Client: The target is the DUF4166 domain-containing protein from Vannielia litorea.

Target sequence: MTSPFAEALGADFTRLPPAVQALHAGPGRWAGQAEVTRGSHPLARLGLALGHFPPAGRGPVTVEIAPEGQGEAWVRRFGTHEMRSHIAPGPVERIGAITVALRLTADPEGISIAIDSTRAFGLPIPGWLAPRSISREGVDAQGRFTFDIGARLPGGALLIRYTGWLAPA

Starting nanobody, numbered sequentially: EVQLQESGGGLVQAGGSLRLSCAASGSTSWIIAMGWYRQAPGKQREVVAVIFLALILIYVDSVKGRFTISRDNAKNTVYLQMNSLKPEDTAVYYCNVFPLGRPFSDEWGKGTLVTVSS

A model of the two together, with the target as the first chain:
């Protein structure tokens, strides 16, 4: 079964850096370092609670990817905090009460991740309230997979941002 | 893990009423939202109604004015009062609950079948 990201990107997937391809090749275990920044706006705090997003700080991160249904279960651990999500074909990611339809764009350095639509509790979130992605995956000078994943409210207030790198565990 | 059990479905004539209930058992600390969903044959599951923070009631347009969601905080039970039922309301109805600060379960129960005949 092809990963949801690889399926969505098609031929463009094979042009990505090797570390990015490896992370999205299917099931696997990854470990690295991450820094988490949280927004302070009240709506951001509510959204972060609905998705069980990690606390702010720096430290070790692990990512475990396993098959689940027609997609993948992703278990991200930031220290002792577990953030579980499911990525289905589309791709569509469900994180707690939040579901996001993703749009992926590949270039030679990595993947840009945009949000096409957001649902909370199954209810569509209108565009004037929906989060906007500021997310990229790529590779560093050492050849390691990197991530810079985040979102903002339409007014510009930060929801969350987590950055870092992963290597095979 | 929270266990969900839907009940109250059945066969009813158009224009009739049914009251669905859903009991949540297990570890049920701080539930921020509860909702009702339905899946008609050959269609995807869709939201019907959500009660958020025990105060905010949100309904899809097709059921506004006919359906009422409510919750009994003491029993951790959510209800859906369905009045003026139409054949297009025929579906399996499911509930879900959303605890704050805990992983949400993506496992749905068996649901409860509502059949509305013309």
């Amino acid at each position: 079964m092809t990963s949801p990201f690889a399926e969505a990107l098609g031929a463009d997937f094979t042009r990505l850096p090797p570390a990015v391809q490896a992370l999205h090749a299917g099931p696997g275990r990854w470990a690295g370092q991450a820094e988490v920044t949280r927004g302070s706006h009240p709506l951001a705090r509510l959204g972060l609670a609905l998705g069980h997003f990690p606390p702010a700080g720096r430290g070790p991160v692990t990512v475990e990817i396993a098959p689940e249904g027609q997609g993948e279960a992703w278990v991200r651990r930031f220290g002792t905090h577990e953030m579980r999500s499911h990525i289905a074909p589309g791709p569509v990611e469900r994180i707690g009460a939040i579901t996001v339809a993703l749009r992926l764009t590949a270039d030679p350095e990595g993947i840009s991740i945009a949000i096409d639509s957001t649902r909370a509790f199954g209810l569509p979130i209108p565009g004037w309230l929906a989060p906007r992605s500021i997310s990229r995956e790529g590779v560093d000078a050492q050849g390691r997979f990197t991530f810079d994943i985040g979102a903002r409210l339409p007014g510009g207030a930060l929801l969350i941002r987590y950055t870092g790198w992963l290597a095979p565990a | 893990e929270v266990q969900l059990q839907e009940s109250g479905g059945g066969l009813v004539q158009a224009g009739g009423s049914l009251r669905l209930s859903c009991a949540a058992s297990g570890s049920t600390s701080w539930i921020i939202a509860m909702g009702w969903y339905r899946q008609a044959p050959g269609k995807q599951r869709e939201v019907v109604a959500v009660i958020f923070l025990a105060l905010i009631l949100i309904y899809v347009d097709s059921v506004k004015g006919r359906f009422t969601i409510s919750r009994d905080n003491a029993k951790n039970t959510v209800y859906l009062q369905m009045n003026s039922l139409k054949p297009e309301d025929t579906a399996v109805y499911y509930c879900n609950v959303f605890p704050l600060g805990r992983p949400f379960s993506d496992e749905w129960g068996k649901g409860t079948l509502v059949t509305v005949s013309s």

Consultant: Every structure here is computed, and every verdict on binding is a prediction from a modelled interface, not a measurement.

Client: What happens with binder mutations I58A and R102L?

Consultant: The design is about as likely to bind, by the model, so the start remains the working design. I58 in CDR2 rests on target L123, while R102 in CDR3 only grazes target H52. Alanine offers less hydrophobic surface, but the variant has no reliable pose to explain the unchanged outcome.

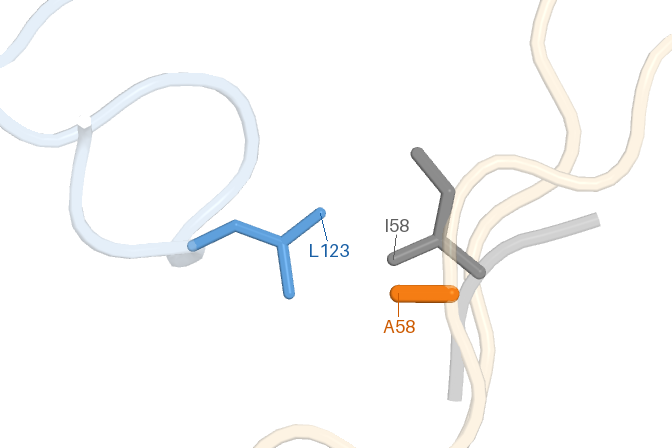
I58A beside target L123, with the old side chain gray, the new one orange and target residues blue. The close-ups each come from a single predicted structure, whose polar contacts are dashed; the discussion ignores those that don't recur across predictions.

Client: And P99Y, R102Y and D106E, all in CDR3?

Consultant: The model rates this less likely to bind. Binder P99 has no steady contact, and D106 forms a salt bridge with target R94 while lying near the like-charged E68. Glutamate keeps that charge, and the tyrosines add bulk, but without a dependable pose the cause is unclear.

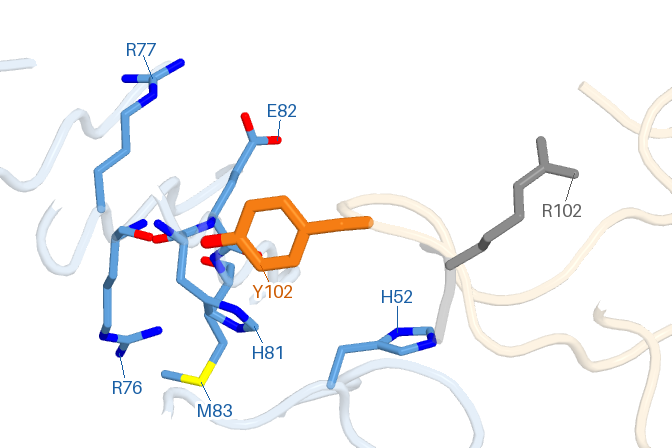
R102Y overlaid on the earlier pose, near target H52, R76 and E82.

Client: What about A33S with D106Q?

Consultant: Binding is less likely, by the model. A33 in CDR1 sits against target F121, so serine puts a hydroxyl at a nonpolar contact. Glutamine removes the charge facing target R94. The variant's placement is uncertain, and neither mutation can be singled out.

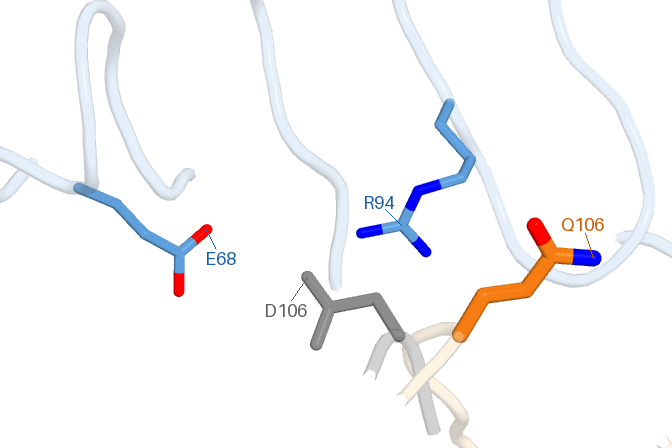
D106Q overlaid on the earlier pose, with target E68 and R94.

Client: How do L100F and D106T fare?

Consultant: They also leave the nanobody less likely to bind in the model. L100 in CDR3 just brushes target A49, and threonine cannot make aspartate's salt bridge. No clear pose emerges, and since position 106 never changes alone, this doesn't establish that the bridge matters.

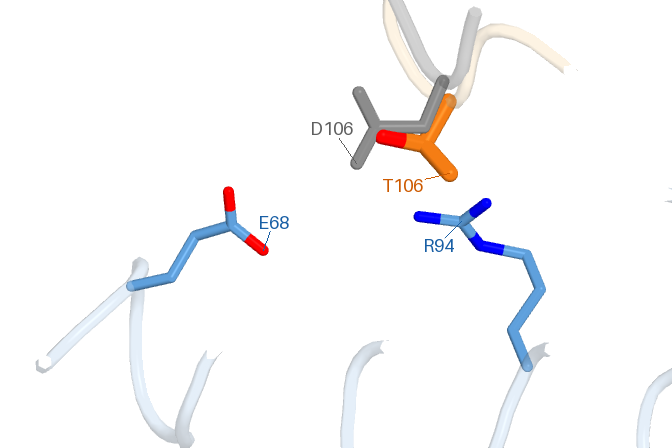
D106T overlaid on the earlier pose, with target E68 and R94.

Client: Suppose we make F52L and R102G?

Consultant: This one is more likely to bind, by the model, and becomes the working design. In CDR2, leucine lies against target F121 as phenylalanine did, and G102 skims target H52 as arginine did. The contacts don't explain the gain, though a smaller hydrophobe or a more flexible CDR3 might fit more easily.

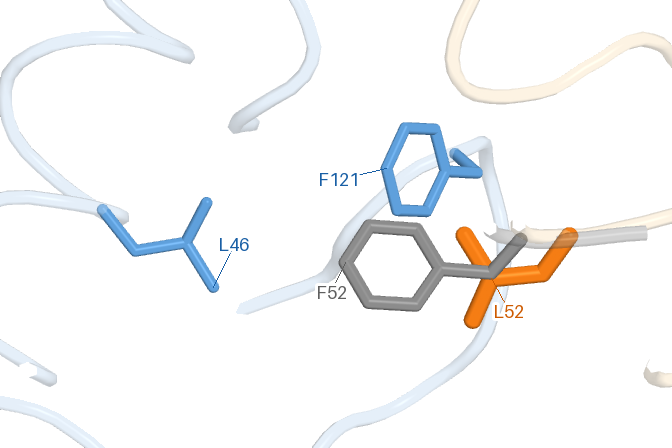
F52L with target L46 and F121.

Client: What do I58R, F98Y and P103V do?

Consultant: The model makes binding far less likely. Arginine brings charge to the binder's hydrophobic contact with target L123. F98 in CDR3, which presses on target A97 and F121, gains a hydroxyl, and the loop loses a proline that lightly touches target H52. Any could contribute, and the resulting pose is unresolved.

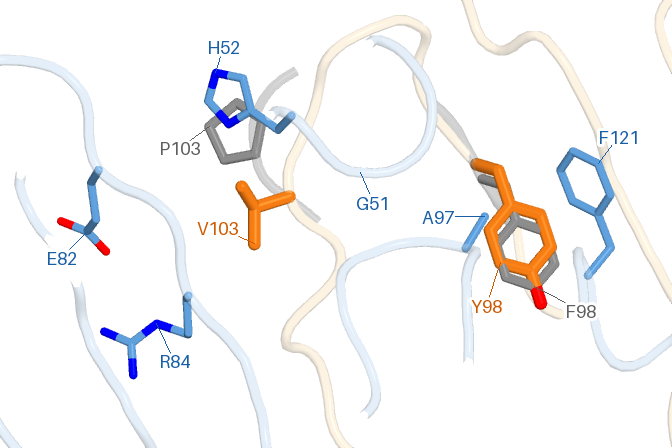
F98Y and P103V near target H52, A97 and F121.

Client: And L52F, L100Y and P103L?

Consultant: Far less likely to bind, the model says, with no trustworthy pose. The ring returns beside target F121, while binder L100 and P103, which scarcely reach the target, both grow. P103 is replaced in this design and the previous one, so its rigidity may help, but that is only an inference.

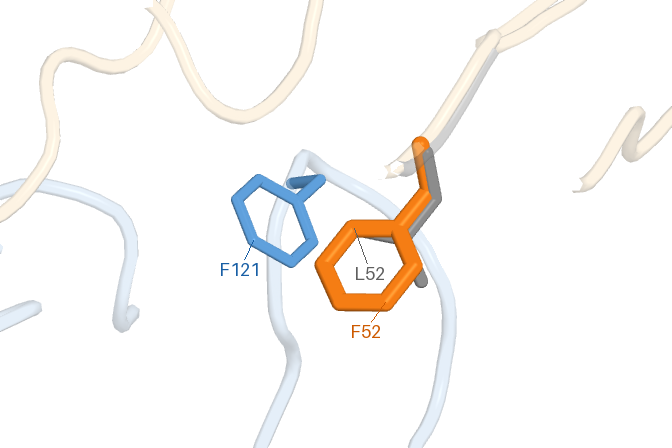
L52F overlaid on the earlier pose, beside target F121.

Client: What comes of I32L, I58L and D106R?

Consultant: The result is far more likely to bind, by the model, and is the new working design. The pose shifts. Binder residue 32 in CDR1 moves from target L50 to L46, and L58 covers target I125 as well as L123. Binder L52, L53 and I56 pick up target L50, L46 and L129, respectively.

R106 has no steady contact, so the salt bridge goes. So do framework Y37's hydrogen bond to the target F121 backbone and binder F98's contact with target A97. Broader hydrophobic burial plausibly outweighs these losses, though the three mutations share the credit.

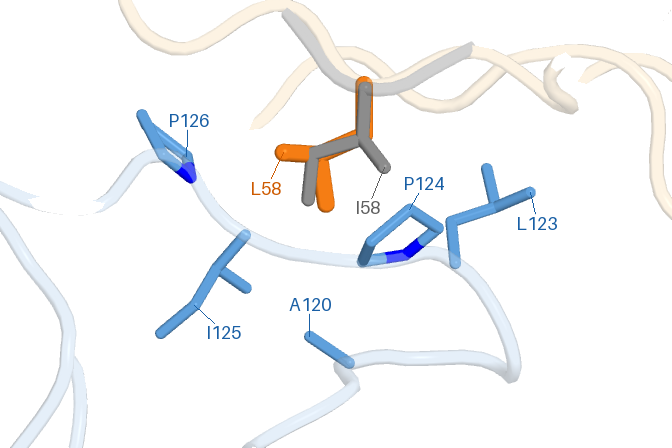
I58L with the old binder laid onto the new pose, near target L123 and I125.

Client: How about L53T, Y59D and F98M?

Consultant: By the model, that is far less likely to bind. In CDR2, T53 loses leucine's contact with target L46, and D59 sets a charge at the edge of target L123, which tyrosine only brushed. M98 keeps target F121 and adds L50. However, binder I56 leaves target L129, F104 leaves target L50, and G102 loses its backbone hydrogen bond to target H52. The cost seems spread across the interface.

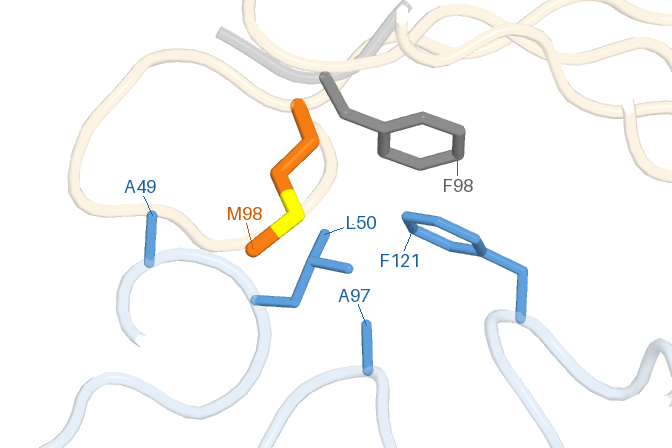
F98M with target A49, L50, A97 and F121.

Client: What if L52W and L58W go in together?

Consultant: Predicted binding becomes far less likely. Binder L52 nestles among target L46, L50 and F121, and L58 lies on target L123 and I125. Tryptophans are hydrophobic too, but may be too bulky here. There is no reliable pose to confirm crowding.

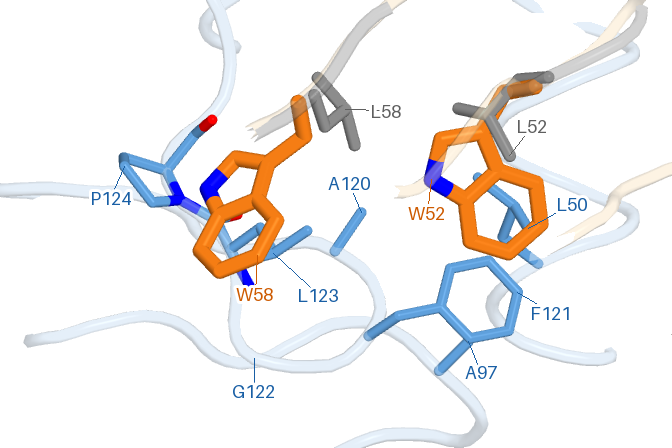
L52W and L58W overlaid on the earlier pose, near target L50, F121 and L123.

Client: And Y59M with F104S?

Consultant: This pair is far less likely to bind, by the model, and its pose is uncertain. Binder Y59 is peripheral, whereas F104 in CDR3 spans target L50, H52, G96, A97 and F121. A small polar serine could hardly cover that patch, making it the likelier cause.

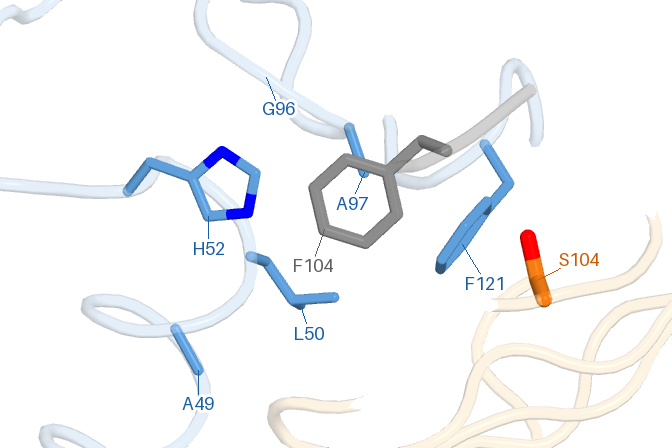
F104S overlaid on the earlier pose, with target L50, H52, G96, A97 and F121.

Client: What follows from V50M and L55G in CDR2?

Consultant: The model finds it more likely to bind, so both mutations enter the working design. Binder V50 touched target F121 and L123, while M50 keeps only F121. Position 55 has no steady contact either way. Binder L32 gains target L50, as binder L52 leaves it and L53 leaves target L46. These trades don't clearly explain the gain; methionine may mould to F121, or glycine may relax the loop.

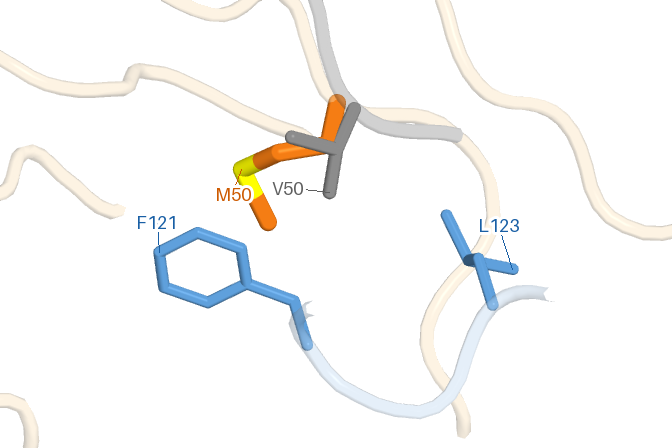
V50M with target F121 and L123.

Client: How does I56K with F104G turn out?

Consultant: Binding is far less likely in the model. Lysine puts a charge where binder I56 meets the nonpolar target L129, and glycine removes F104's whole side chain. Both plausibly cost hydrophobic burial, although no firm pose is available.

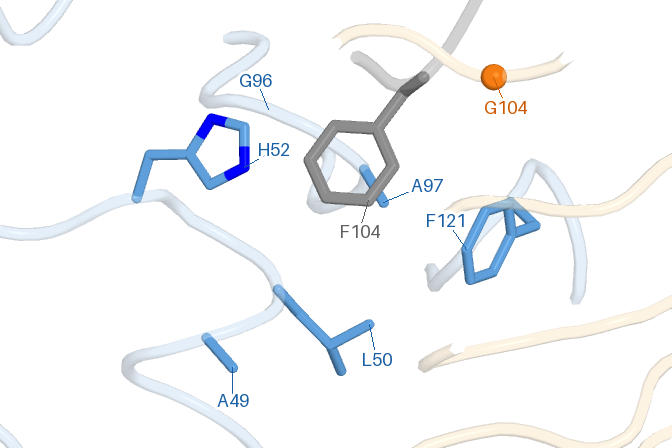
F104G overlaid on the earlier pose, with target L50, H52, G96, A97 and F121.

Client: What about L58Y and F98H?

Consultant: They make it far less likely to bind, by the model, again without a settled pose. Tyrosine is larger and more polar than the leucine on target L123 and I125. Histidine keeps a ring for target F121 but is more polar than phenylalanine. Either may suit these greasy surfaces poorly.

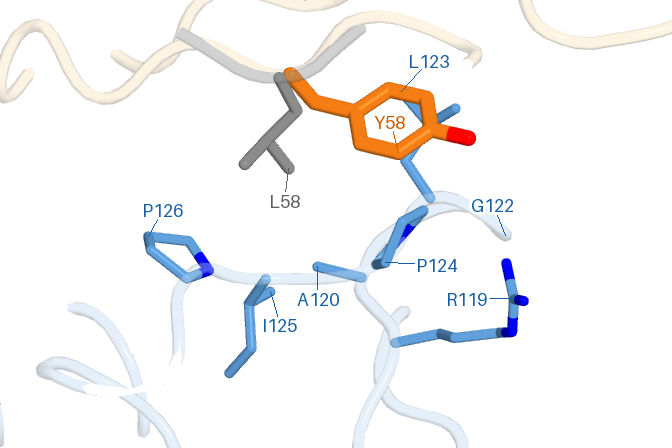
L58Y overlaid on the earlier pose, near target L123, P124 and I125.

Client: And F98Y, L100G and F104D?

Consultant: The model judges this less likely to bind. Binder D104 and G100 have no steady contacts, and G102 loses its hydrogen bond to target H52. Y98 keeps target F121, adds A97 and L50, and hydrogen-bonds to that leucine's backbone, while binder M50 gains target L123. Tyrosine may partly fill in for the missing F104 ring, softening the loss.

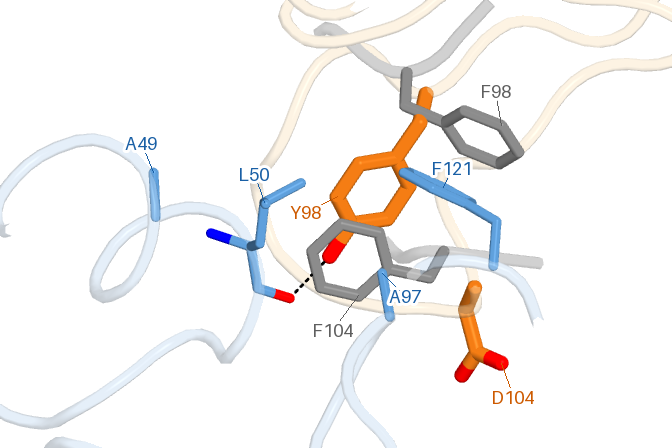
F104D and F98Y with the old binder laid onto the new pose, near target L50, A97 and F121.

Client: What do L52M and F104L give?

Consultant: A design less likely to bind, by the model. Binder M52 keeps target F121 and trades L46 for L50. L104 retains target H52, G96 and A97 but no longer reaches L50 or F121. Hydrophobicity alone seems not to replace the ring's breadth, though methionine may share responsibility.

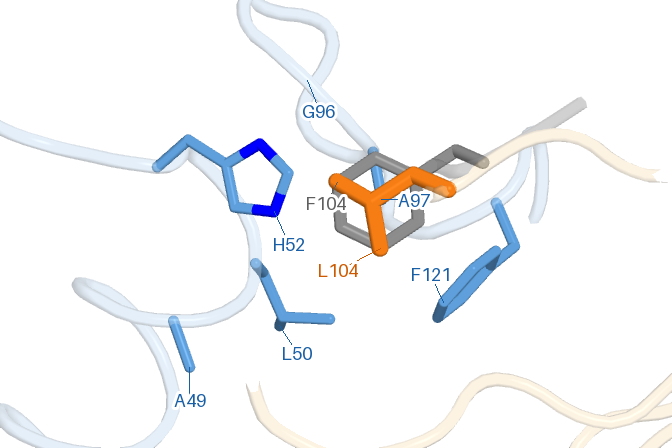
F104L with target L50, H52, G96, A97 and F121.

Client: And L52A with F98Y?

Consultant: That combination is far less likely to bind, according to the model. Binder A52 loses target F121 and only grazes L46. Y98 stays on target F121 with no new hydrogen bond, and binder F104 loses target L50. Alanine probably leaves the site underfilled, but tyrosine's effect is not isolated.

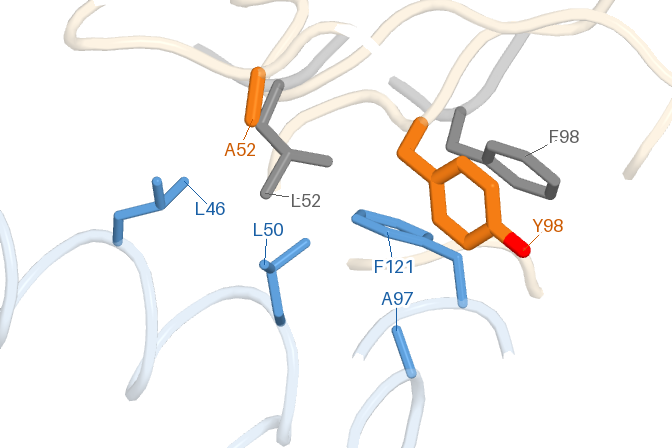
F98Y and L52A with target L46, L50, A97 and F121.

Client: Which design is best overall?

Consultant: The working design, carrying I32L, V50M, F52L, L55G, I58L, R102G and D106R. By the model it is far more likely to bind than the start, and its predicted interface is confident.

Final sequence: EVQLQESGGGLVQAGGSLRLSCAASGSTSWILAMGWYRQAPGKQREVVAMILLAGILLYVDSVKGRFTISRDNAKNTVYLQMNSLKPEDTAVYYCNVFPLGGPFSREWGKGTLVTVSS

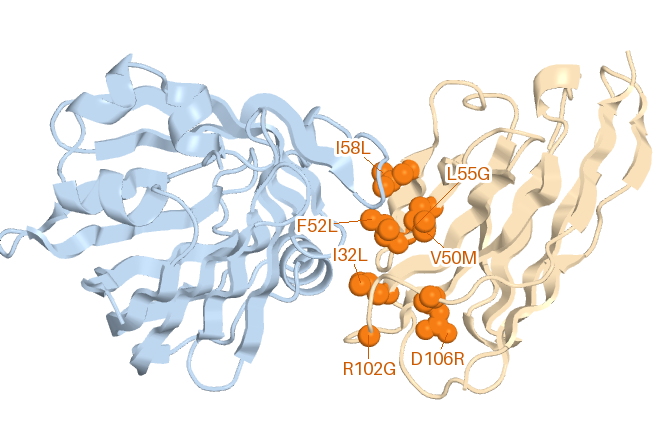
The whole final complex, target pale blue and binder pale orange, with side chains that differ from the start as orange spheres.

Client: So what does this target want from a binder?

Consultant: The predictions favor broad, well-fitted hydrophobic cover centred on target F121, which binder A33, M50, L52, F98 and F104 surround. They favor phenylalanine at 98 and 104, the latter bridging to target L50, H52, G96 and A97. Medium aliphatic side chains suit the flanks: binder L32 on target A49 and L50, L52 on L46, I56 on L129, and L58 on L123 and I125, with framework V47 also on L123. Binder G102 adds a backbone hydrogen bond to target H52, while the salt bridge to target R94 appears dispensable.

The predictions disfavor designs with large rings at binder 52 or 58, shrunken side chains at 52 or 104, or charge on the hydrophobic contacts. Because every design combines mutations, these preferences for individual positions remain inferences.